# A nanobody against a helical repeat surface

A tyrosine lies among the leucines and alanines of a helical surface, in a nonpolar patch bordered by charged side chains. This is the binding site on the target, a phosphatase PP2A regulatory subunit A/splicing factor 3B subunit 1-like HEAT repeat domain-containing protein. The binder is a nanobody of 125 residues.

Target sequence: MVANQLYELCEAVGPEPTRAELVPAYVRLLRDNEAEVRIAAAGKVTKFCRILSPDLAIQHTLPCVKELSSDSSQHVRSALASVIMGMALVLGKEATIEQLLPIFLSLLKDEFPDVRLNIISKLDQVN

Starting nanobody: EVQLVESGGGLVQPGGSLRLSCAASGFPADFSVESWVRQAPGKGLEWIGRINMEGSTEYNPSLKSLVTISRDNSKNTLYLQMNSLRAEDTATYYCAKIVLLLIRKSKTIIIDHYWGQGTTVTVSS

Co-folded model of the target and the binder:
């Protein structure tokens, strides 16, 4: 039910050029100079990806997610860890294995416990 | 919370014109895009066009000569003007809005997509 509703809403906004207007606005937030903005944006990235199509999310959002996984702020990385499992559901199996899994493993090996705990606490929610 | 309510639908003769309205309630946004979409009986959703915050419009090429999207910011209302209507334009018409807002003081990002309940247009003699 939720997945069907999301696809209908994405089509209602229009073709890829219309959704593409949203991308620069959100990417700027993911790359903002203030860590607190990046924290907030990382925490909402899965919802942003649901509003886009899987293809647009893979093309435009994954590079930013990879950057955030190596962000100097542990709080940015922790925010990403809290939502990255939900991205797997949005992006599909192939993109998850090829692109998200390396990022996921990097977060599991993060030097800060709160990052590692956030990724571990979400493992059961994938199923 | 944003709510969208379409109005202005009804019965119109072929060749006629009709203006649909979409009243929006909610909060200001840093980014938004507003769209019109329709669904004819037994068919899928068909995108009509969109208008952005700056007033720039884009239309489905197959409908471009028949429709005009406009917005009155003082009334927070989106419009769809349709001309030279045909029986095939019979459909339920929906407005939709995507919103992005950053509240820096509370470190809150709101991103959501809203959809109205639709208004029905019937083109018939």
């Amino acid at each position: 039910m939720v997945a069907n509703q999301l696809y209908e809403l994405c089509e209602a906004v229009g073709p890829e050029p219309t959704r593409a207007e949203l991308v620069p606005a959100y990417v700027r937030l993911l790359r903002d100079n203030e860590a607190e903005v990046r924290i907030a944006a990382a925490g909402k990235v899965t919802k942003f990806c649901r509003i886009l199509s899987p293809d647009l999310a893979i093309q435009h959002t994954l590079p930013c997610v990879k950057e955030l996984s190596s962000d100097s702020s542990q709080h940015v990385r922790s925010a990403l860890a809290s939502v990255i499992m939900g991205m797997a559901l949005v992006l599909g199996k192939e993109a998850t294995i090829e692109q998200l899994l390396p990022i996921f493993l990097s977060l599991l090996k993060d030097e800060f416990p709160d990052v590692r705990l956030n990724i571990i606490s979400k493992l059961d929610q994938v199923n | 919370e944003v709510q969208l309510v379409e109005s202005g639908g009804g019965l119109v003769q072929p060749g006629g014109s009709l203006r649909l309205s979409c009243a929006a309630s909610g909060f200001p946004a840093d980014f938004s895009v507003e769209s019109w979409v329709r669904q004819a009986p037994g068919k899928g959703l068909e995108w009509i066009g969109r208008i952005n915050m700056e007033g720039s419009t884009e239309y489905n090429p197959s409908l471009k000569s028949l429709v005009t999207i406009s917005r009155d910011n003082s009334k927070n209302t989106l419009y769809l003007q349709m001309n030279s209507l045909r029986a095939e334009d019979t459909a339920t018409y929906y407005c939709a809005k995507i919103v992005l807002l950053l509240i820096r003081k509370s470190k809150t990002i709101i991103i959501d997509h809203y959809w109205g309940q639709g208004t029905t247009v019937t083109v018939s003699s």

Numbering runs sequentially along each chain and follows no antibody scheme. All structures and effects on binding described here come from computation, not from experiment.

In the starting model, the nanobody's long CDR3 loop covers the tyrosine, Y26, and its neighbours. CDR1 and CDR2 approach the target around E21, while framework residues rest against the stretch from E8 to P15. Each variant is built from and compared with the current lead, initially the starting design.

## The CDR1 and CDR2 side of the site

The first variant carries R50K in CDR2, where the arginine rests on target T18 and forms a salt bridge with E21. The modelled interaction gets much weaker, and the nanobody can no longer be placed reliably. Since lysine keeps the positive charge, the position probably depends on arginine's longer reach or on its flat guanidinium group, which can donate several hydrogen bonds.

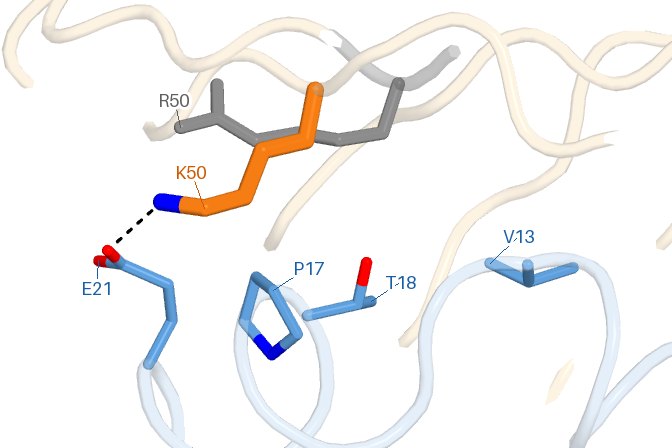
R50K is shown with the old side chain in gray, the new one in orange, and target V13, P17, T18 and E21 in blue. Each close-up shows one of several predicted models, with close polar atoms joined by dashes; a bond that most other predictions lack is treated as absent in the text.

F31T/I98W changes two loops at once. F31 in CDR1 lies against target E21 and L22, and I98 in CDR3 touches L22 and I51. The pair is expected to hurt, and it yields no dependable binding geometry. Threonine may cover too little of L22, or tryptophan may crowd it, but the two effects cannot be separated.

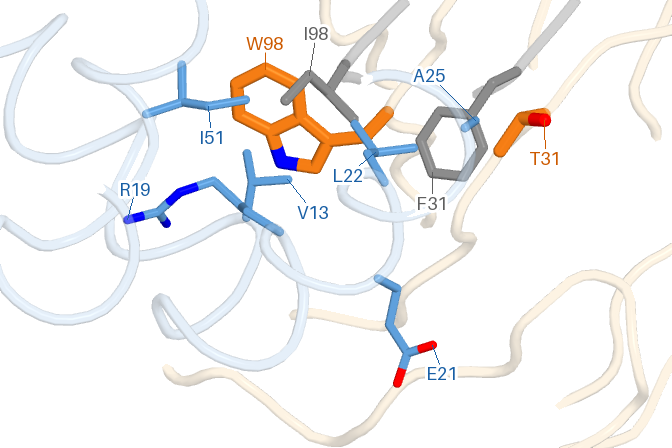
F31T/I98W is shown with target V13, R19, E21, L22, A25 and I51.

N52D alters a CDR2 asparagine that only grazes target E21. This mutation is expected to hurt badly, leaving the nanobody's position uncertain. So faint a contact does not explain the loss, although a new negative charge could repel E21 or compete with it for the binder's R50.

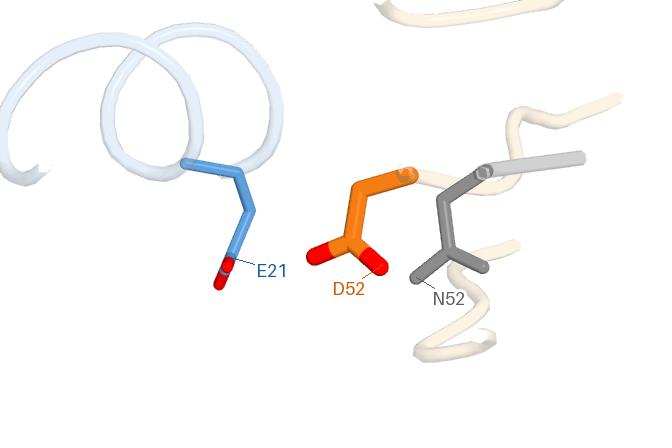
N52D is shown beside target E21.

## CDR3 over the central patch and its charged rim

The binder's I111 sits among target Y26, K47, F48 and I51, and its backbone forms a hydrogen bond with K47. With I111L, the modelled interaction gets stronger, and this variant becomes the current lead. Leucine keeps the hydrogen bond and the contacts with Y26, F48 and I51, but no longer packs against K47. It gains no new partner, so the benefit may come from a more comfortable fit of the same nonpolar volume.

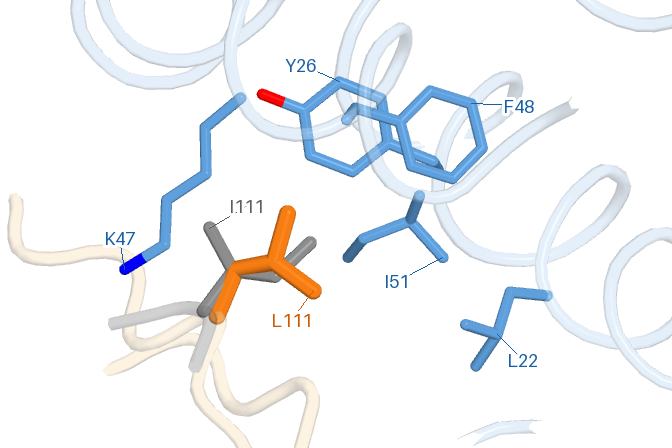
I111L is shown with target L22, Y26, K47, F48 and I51.

I98W/L111E replaces that leucine together with I98, which in the current lead rests against target V13. The modelled interaction becomes far weaker, with no well-defined complex. Burying a carboxylate beside target Y26 and F48 is probably costly, though the bulky tryptophan may share the blame.

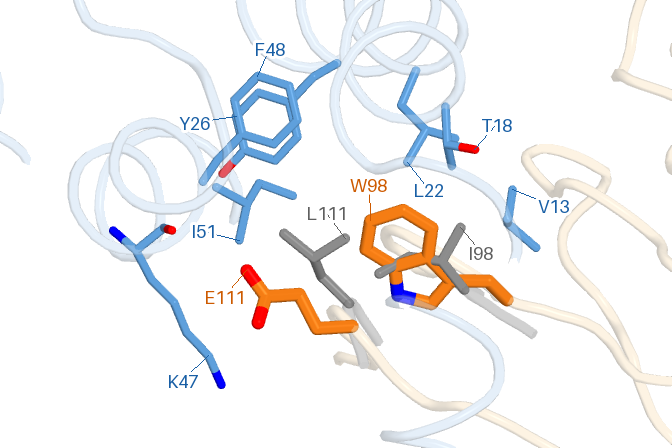
I98W/L111E is shown with target V13, T18, L22, Y26, K47, F48 and I51.

Near the tip of CDR3, R104 of the current lead forms salt bridges with D32 and E34 in a target loop. R104N is expected to hurt greatly, and no trustworthy arrangement of the two proteins emerges. Asparagine is polar but short and neutral, so it presumably cannot stand in for a long cation at this acidic loop.

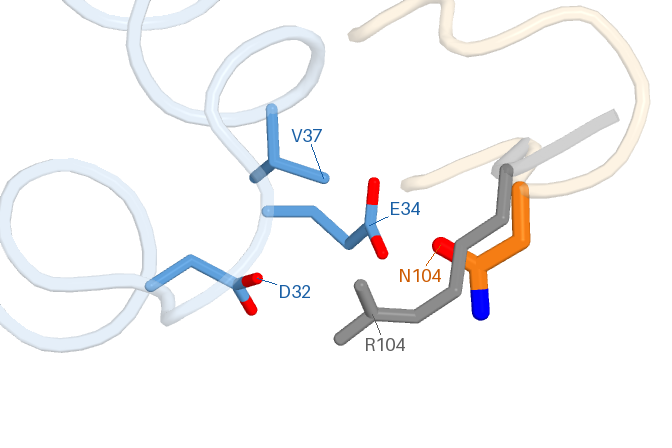
R104N is shown with target D32, E34 and V37.

D112L concerns a pairing of the opposite polarity, the salt bridge from the binder's aspartate to target K47. The modelled interaction weakens sharply, and the new contacts cannot be assigned. A likely cause is the loss of the lysine's charged partner, which leucine cannot replace.

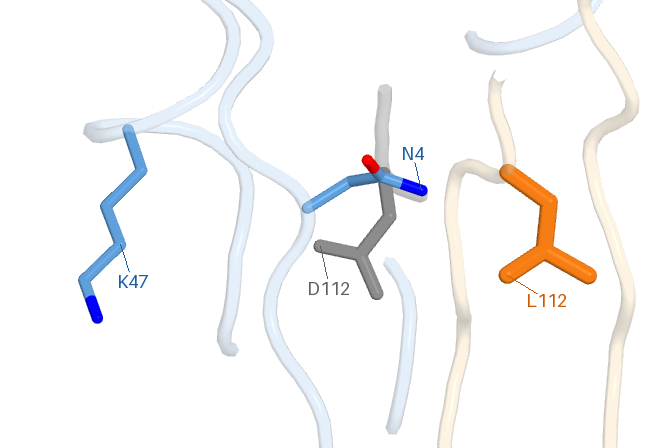
D112L is shown with target N4 and K47.

I98S puts a small polar residue in place of the isoleucine that touches target V13. It is expected to hurt severely, and the model settles on no clear binding mode. This single mutation suggests that position 98 needs nonpolar bulk, since serine would probably leave a gap and a poorly satisfied hydroxyl.

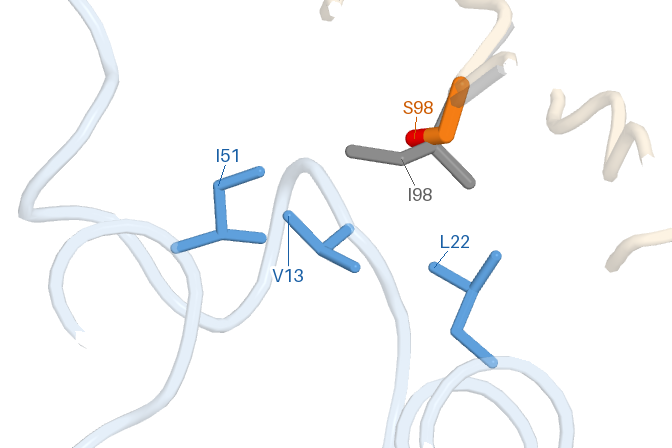
I98S is shown with target V13, L22 and I51.

## The nanobody's flank and the CDR3 contacts

In E58F/I109F, phenylalanine replaces both a CDR2 glutamate that brushes target P17 and T18 and a CDR3 isoleucine seated on L29, A40 and A41. The modelled interaction gets much weaker, without a reliable placement. The surface over the two alanines may leave too little room for an aromatic ring, but an effect of E58F cannot be excluded.

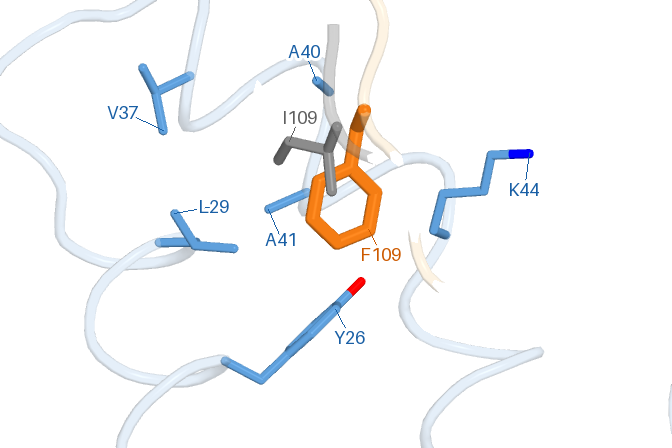
I109F is shown with target Y26, L29, V37, A40, A41 and K44.

The binder's S35, at the end of CDR1, makes only glancing contact with target A12 and V13. S35R is expected to hurt considerably, and the complex becomes ill-defined. Light contact need not mean spare room, and arginine is probably too large for the space between the proteins.

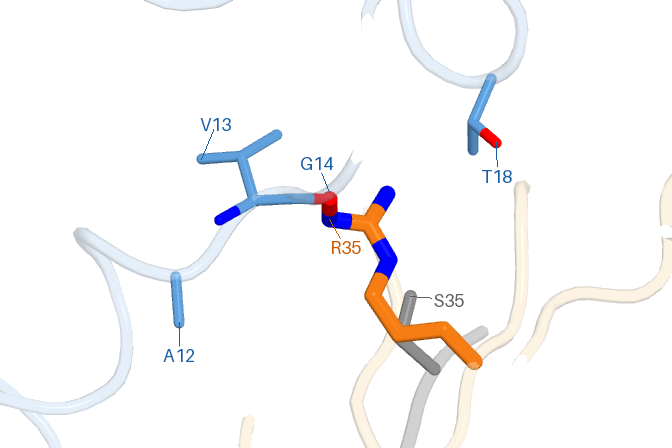
S35R is shown with target A12, V13, G14 and T18.

L111Q changes only the leucine that lies against target Y26, F48 and I51. The modelled interaction is far weaker, and no convincing orientation is found. Glutamine is close to leucine in size and carries no charge, which points to its polarity as the problem in this pocket.

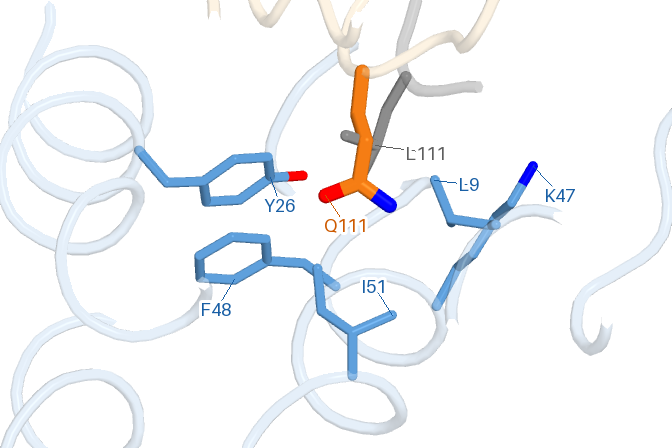
L111Q is shown with target L9, Y26, K47, F48 and I51.

L111R exchanges the same pocket leucine for a long, positively charged residue. It is expected to hurt heavily and gives no dependable structure of the complex. Arginine would plausibly have to shed water on a nonpolar surface while approaching the like charge of target K47.

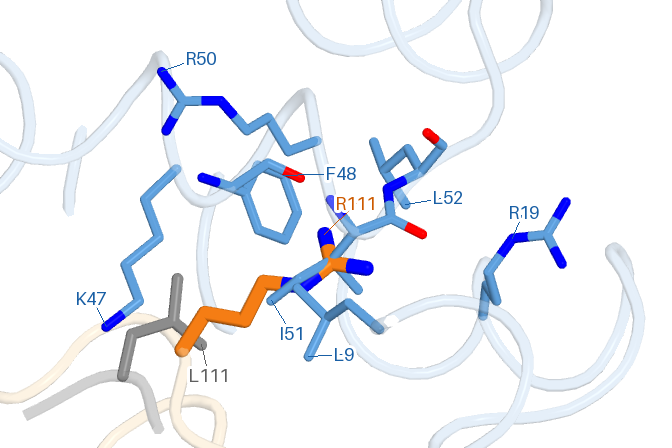
L111R, laid onto the pose of the earlier design, is shown with the target's L9, R19, K47, F48, R50, I51 and L52.

R104G removes the side chain that pairs with target D32 and E34. The modelled interaction gets much weaker, and the nanobody's placement is again doubtful. Glycine may also loosen CDR3, but the similar result with asparagine makes the missing salt bridges the simpler explanation.

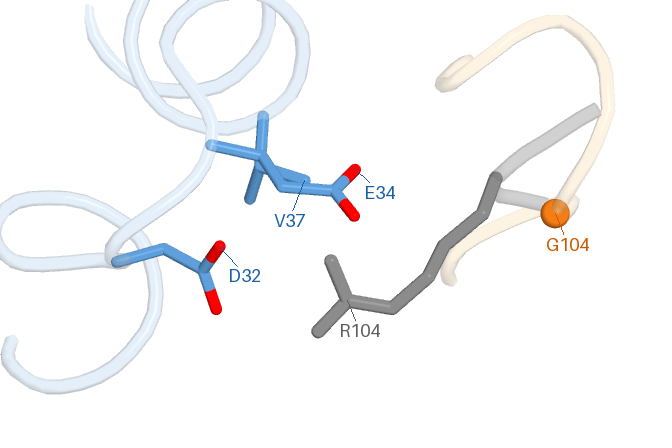
R104G is shown with target D32, E34 and V37.

S35D substitutes an acid for the serine that skims target A12 and V13. The mutation is expected to hurt, so the current lead still carries I111L alone. The aspartate makes no persistent contact with the target and may pay for partial burial without gaining a partner. Together with S35R, it suggests a preference for a small, neutral residue here.

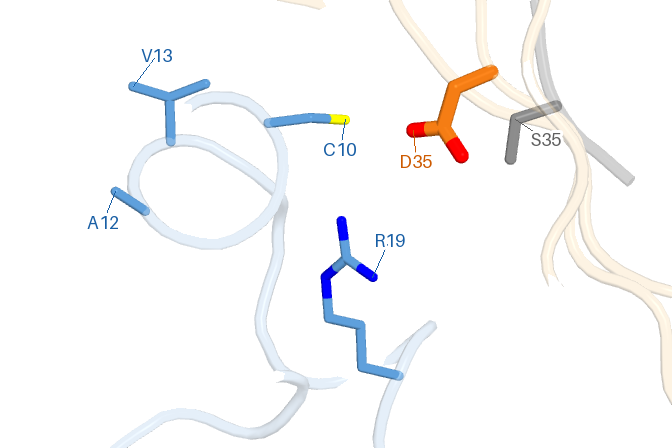
S35D is shown with target C10, A12, V13 and R19.

## The nonpolar surface around Y26 and V13

D30I/I98L combines a mutation of CDR1's D30, which has no lasting target contact, with one of the isoleucine next to target V13. The modelled interaction gets stronger, and both mutations join the current lead. I30 now reaches target L29, while L98 touches V13 and I51. Elsewhere, the binder's L111 gains contact with target L22, and its L102 loses contact with L29. Broader nonpolar coverage is a plausible reason for the gain, though neither mutation can be credited alone.

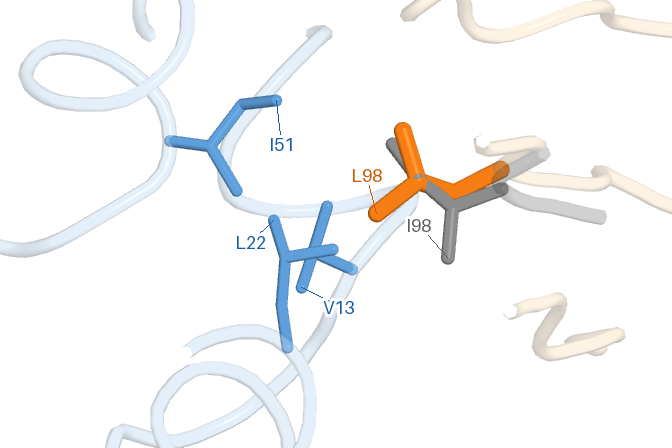
I98L is shown with target V13, L22 and I51.

I109V/L111V shortens two CDR3 side chains. I109 lies on target L29, A40 and A41, while L111 contacts L22, Y26, F48 and I51 and hydrogen-bonds through its backbone to K47. The pair is expected to help and is carried forward.

V109 keeps the isoleucine's partners and adds a backbone hydrogen bond to target K44. V111 rests on L22, Y26 and K47, giving up F48, I51 and the hydrogen bond. Farther away, the binder's S35 and W47 gain hydrogen bonds to the backbone of target V13, its D112 packs against K47, and its R104 loses the salt bridge to D32. These scattered changes suggest that the smaller side chains let the whole nanobody settle differently, although the share of each valine is unknown.

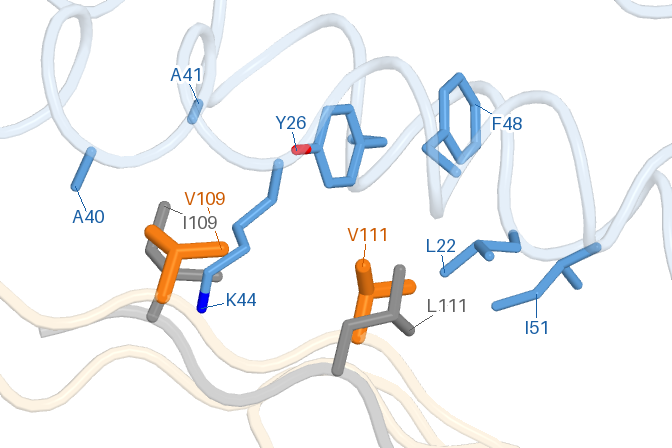
I109V/L111V is shown with target L22, Y26, A40, A41, K44, F48 and I51.

H113I lies at the base of CDR3, where the histidine of the current lead touches target C10. The modelled interaction strengthens, and the mutation is kept. Isoleucine retains the contact with C10 and also reaches V13, probably because an aliphatic side chain suits this nonpolar helix surface better than a polar ring does.

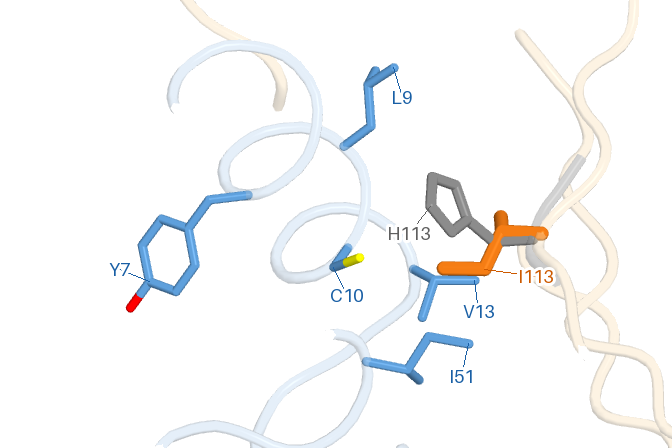
H113I is shown with target Y7, L9, C10, V13 and I51.

## The interface as a whole

This last variant is the best of the series. It differs from the start by D30I/I98L/I109V/I111V/H113I, and its predicted interaction is far stronger. Its interface is modelled with confidence, with the binder's R104 once more pairing with both D32 and E34 of the target.

Final nanobody: EVQLVESGGGLVQPGGSLRLSCAASGFPAIFSVESWVRQAPGKGLEWIGRINMEGSTEYNPSLKSLVTISRDNSKNTLYLQMNSLRAEDTATYYCAKLVLLLIRKSKTVIVDIYWGQGTTVTVSS

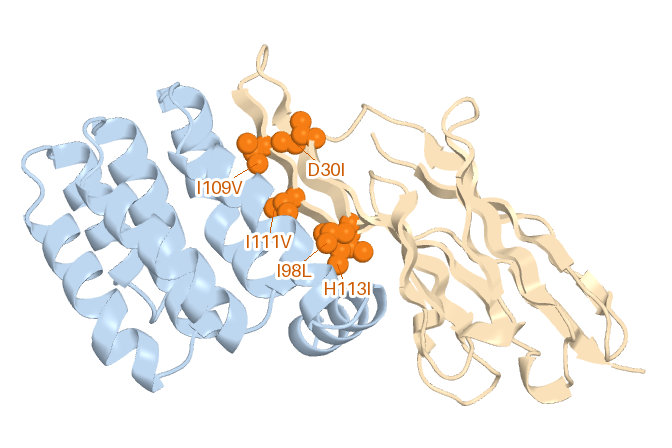
The final complex is shown with the target in pale blue, the binder in pale orange, and the side chains that differ from the start as orange spheres.

The predictions favor a binder that covers the target's nonpolar centre with aliphatic side chains of moderate size. In the best design, L98 meets target L22 and I51, L100 and V111 flank Y26, V109 lies over A40 and A41, and I113 covers C10 and V13. From CDR1, I30 and F31 extend this layer over target L29 and L22. The framework's V37, L45, W47 and W115 contact the target between L9 and P15, although they, like L100, are never varied.

Around that centre, the predictions favor keeping specific charge pairs: arginine at binder position 50 for target E21, arginine at 104 for D32 and E34, and aspartate at 112 for K47. Position 35 appears best left small and neutral, able to hydrogen-bond to the backbone of target V13.

The models disfavor polar or charged residues at binder position 111, serine at 98, charged residues at 35, an acid at 52, and even the conservative exchange to lysine at 50. Large aromatic residues at 98 and 109 also look unpromising, though that evidence comes only from paired mutations.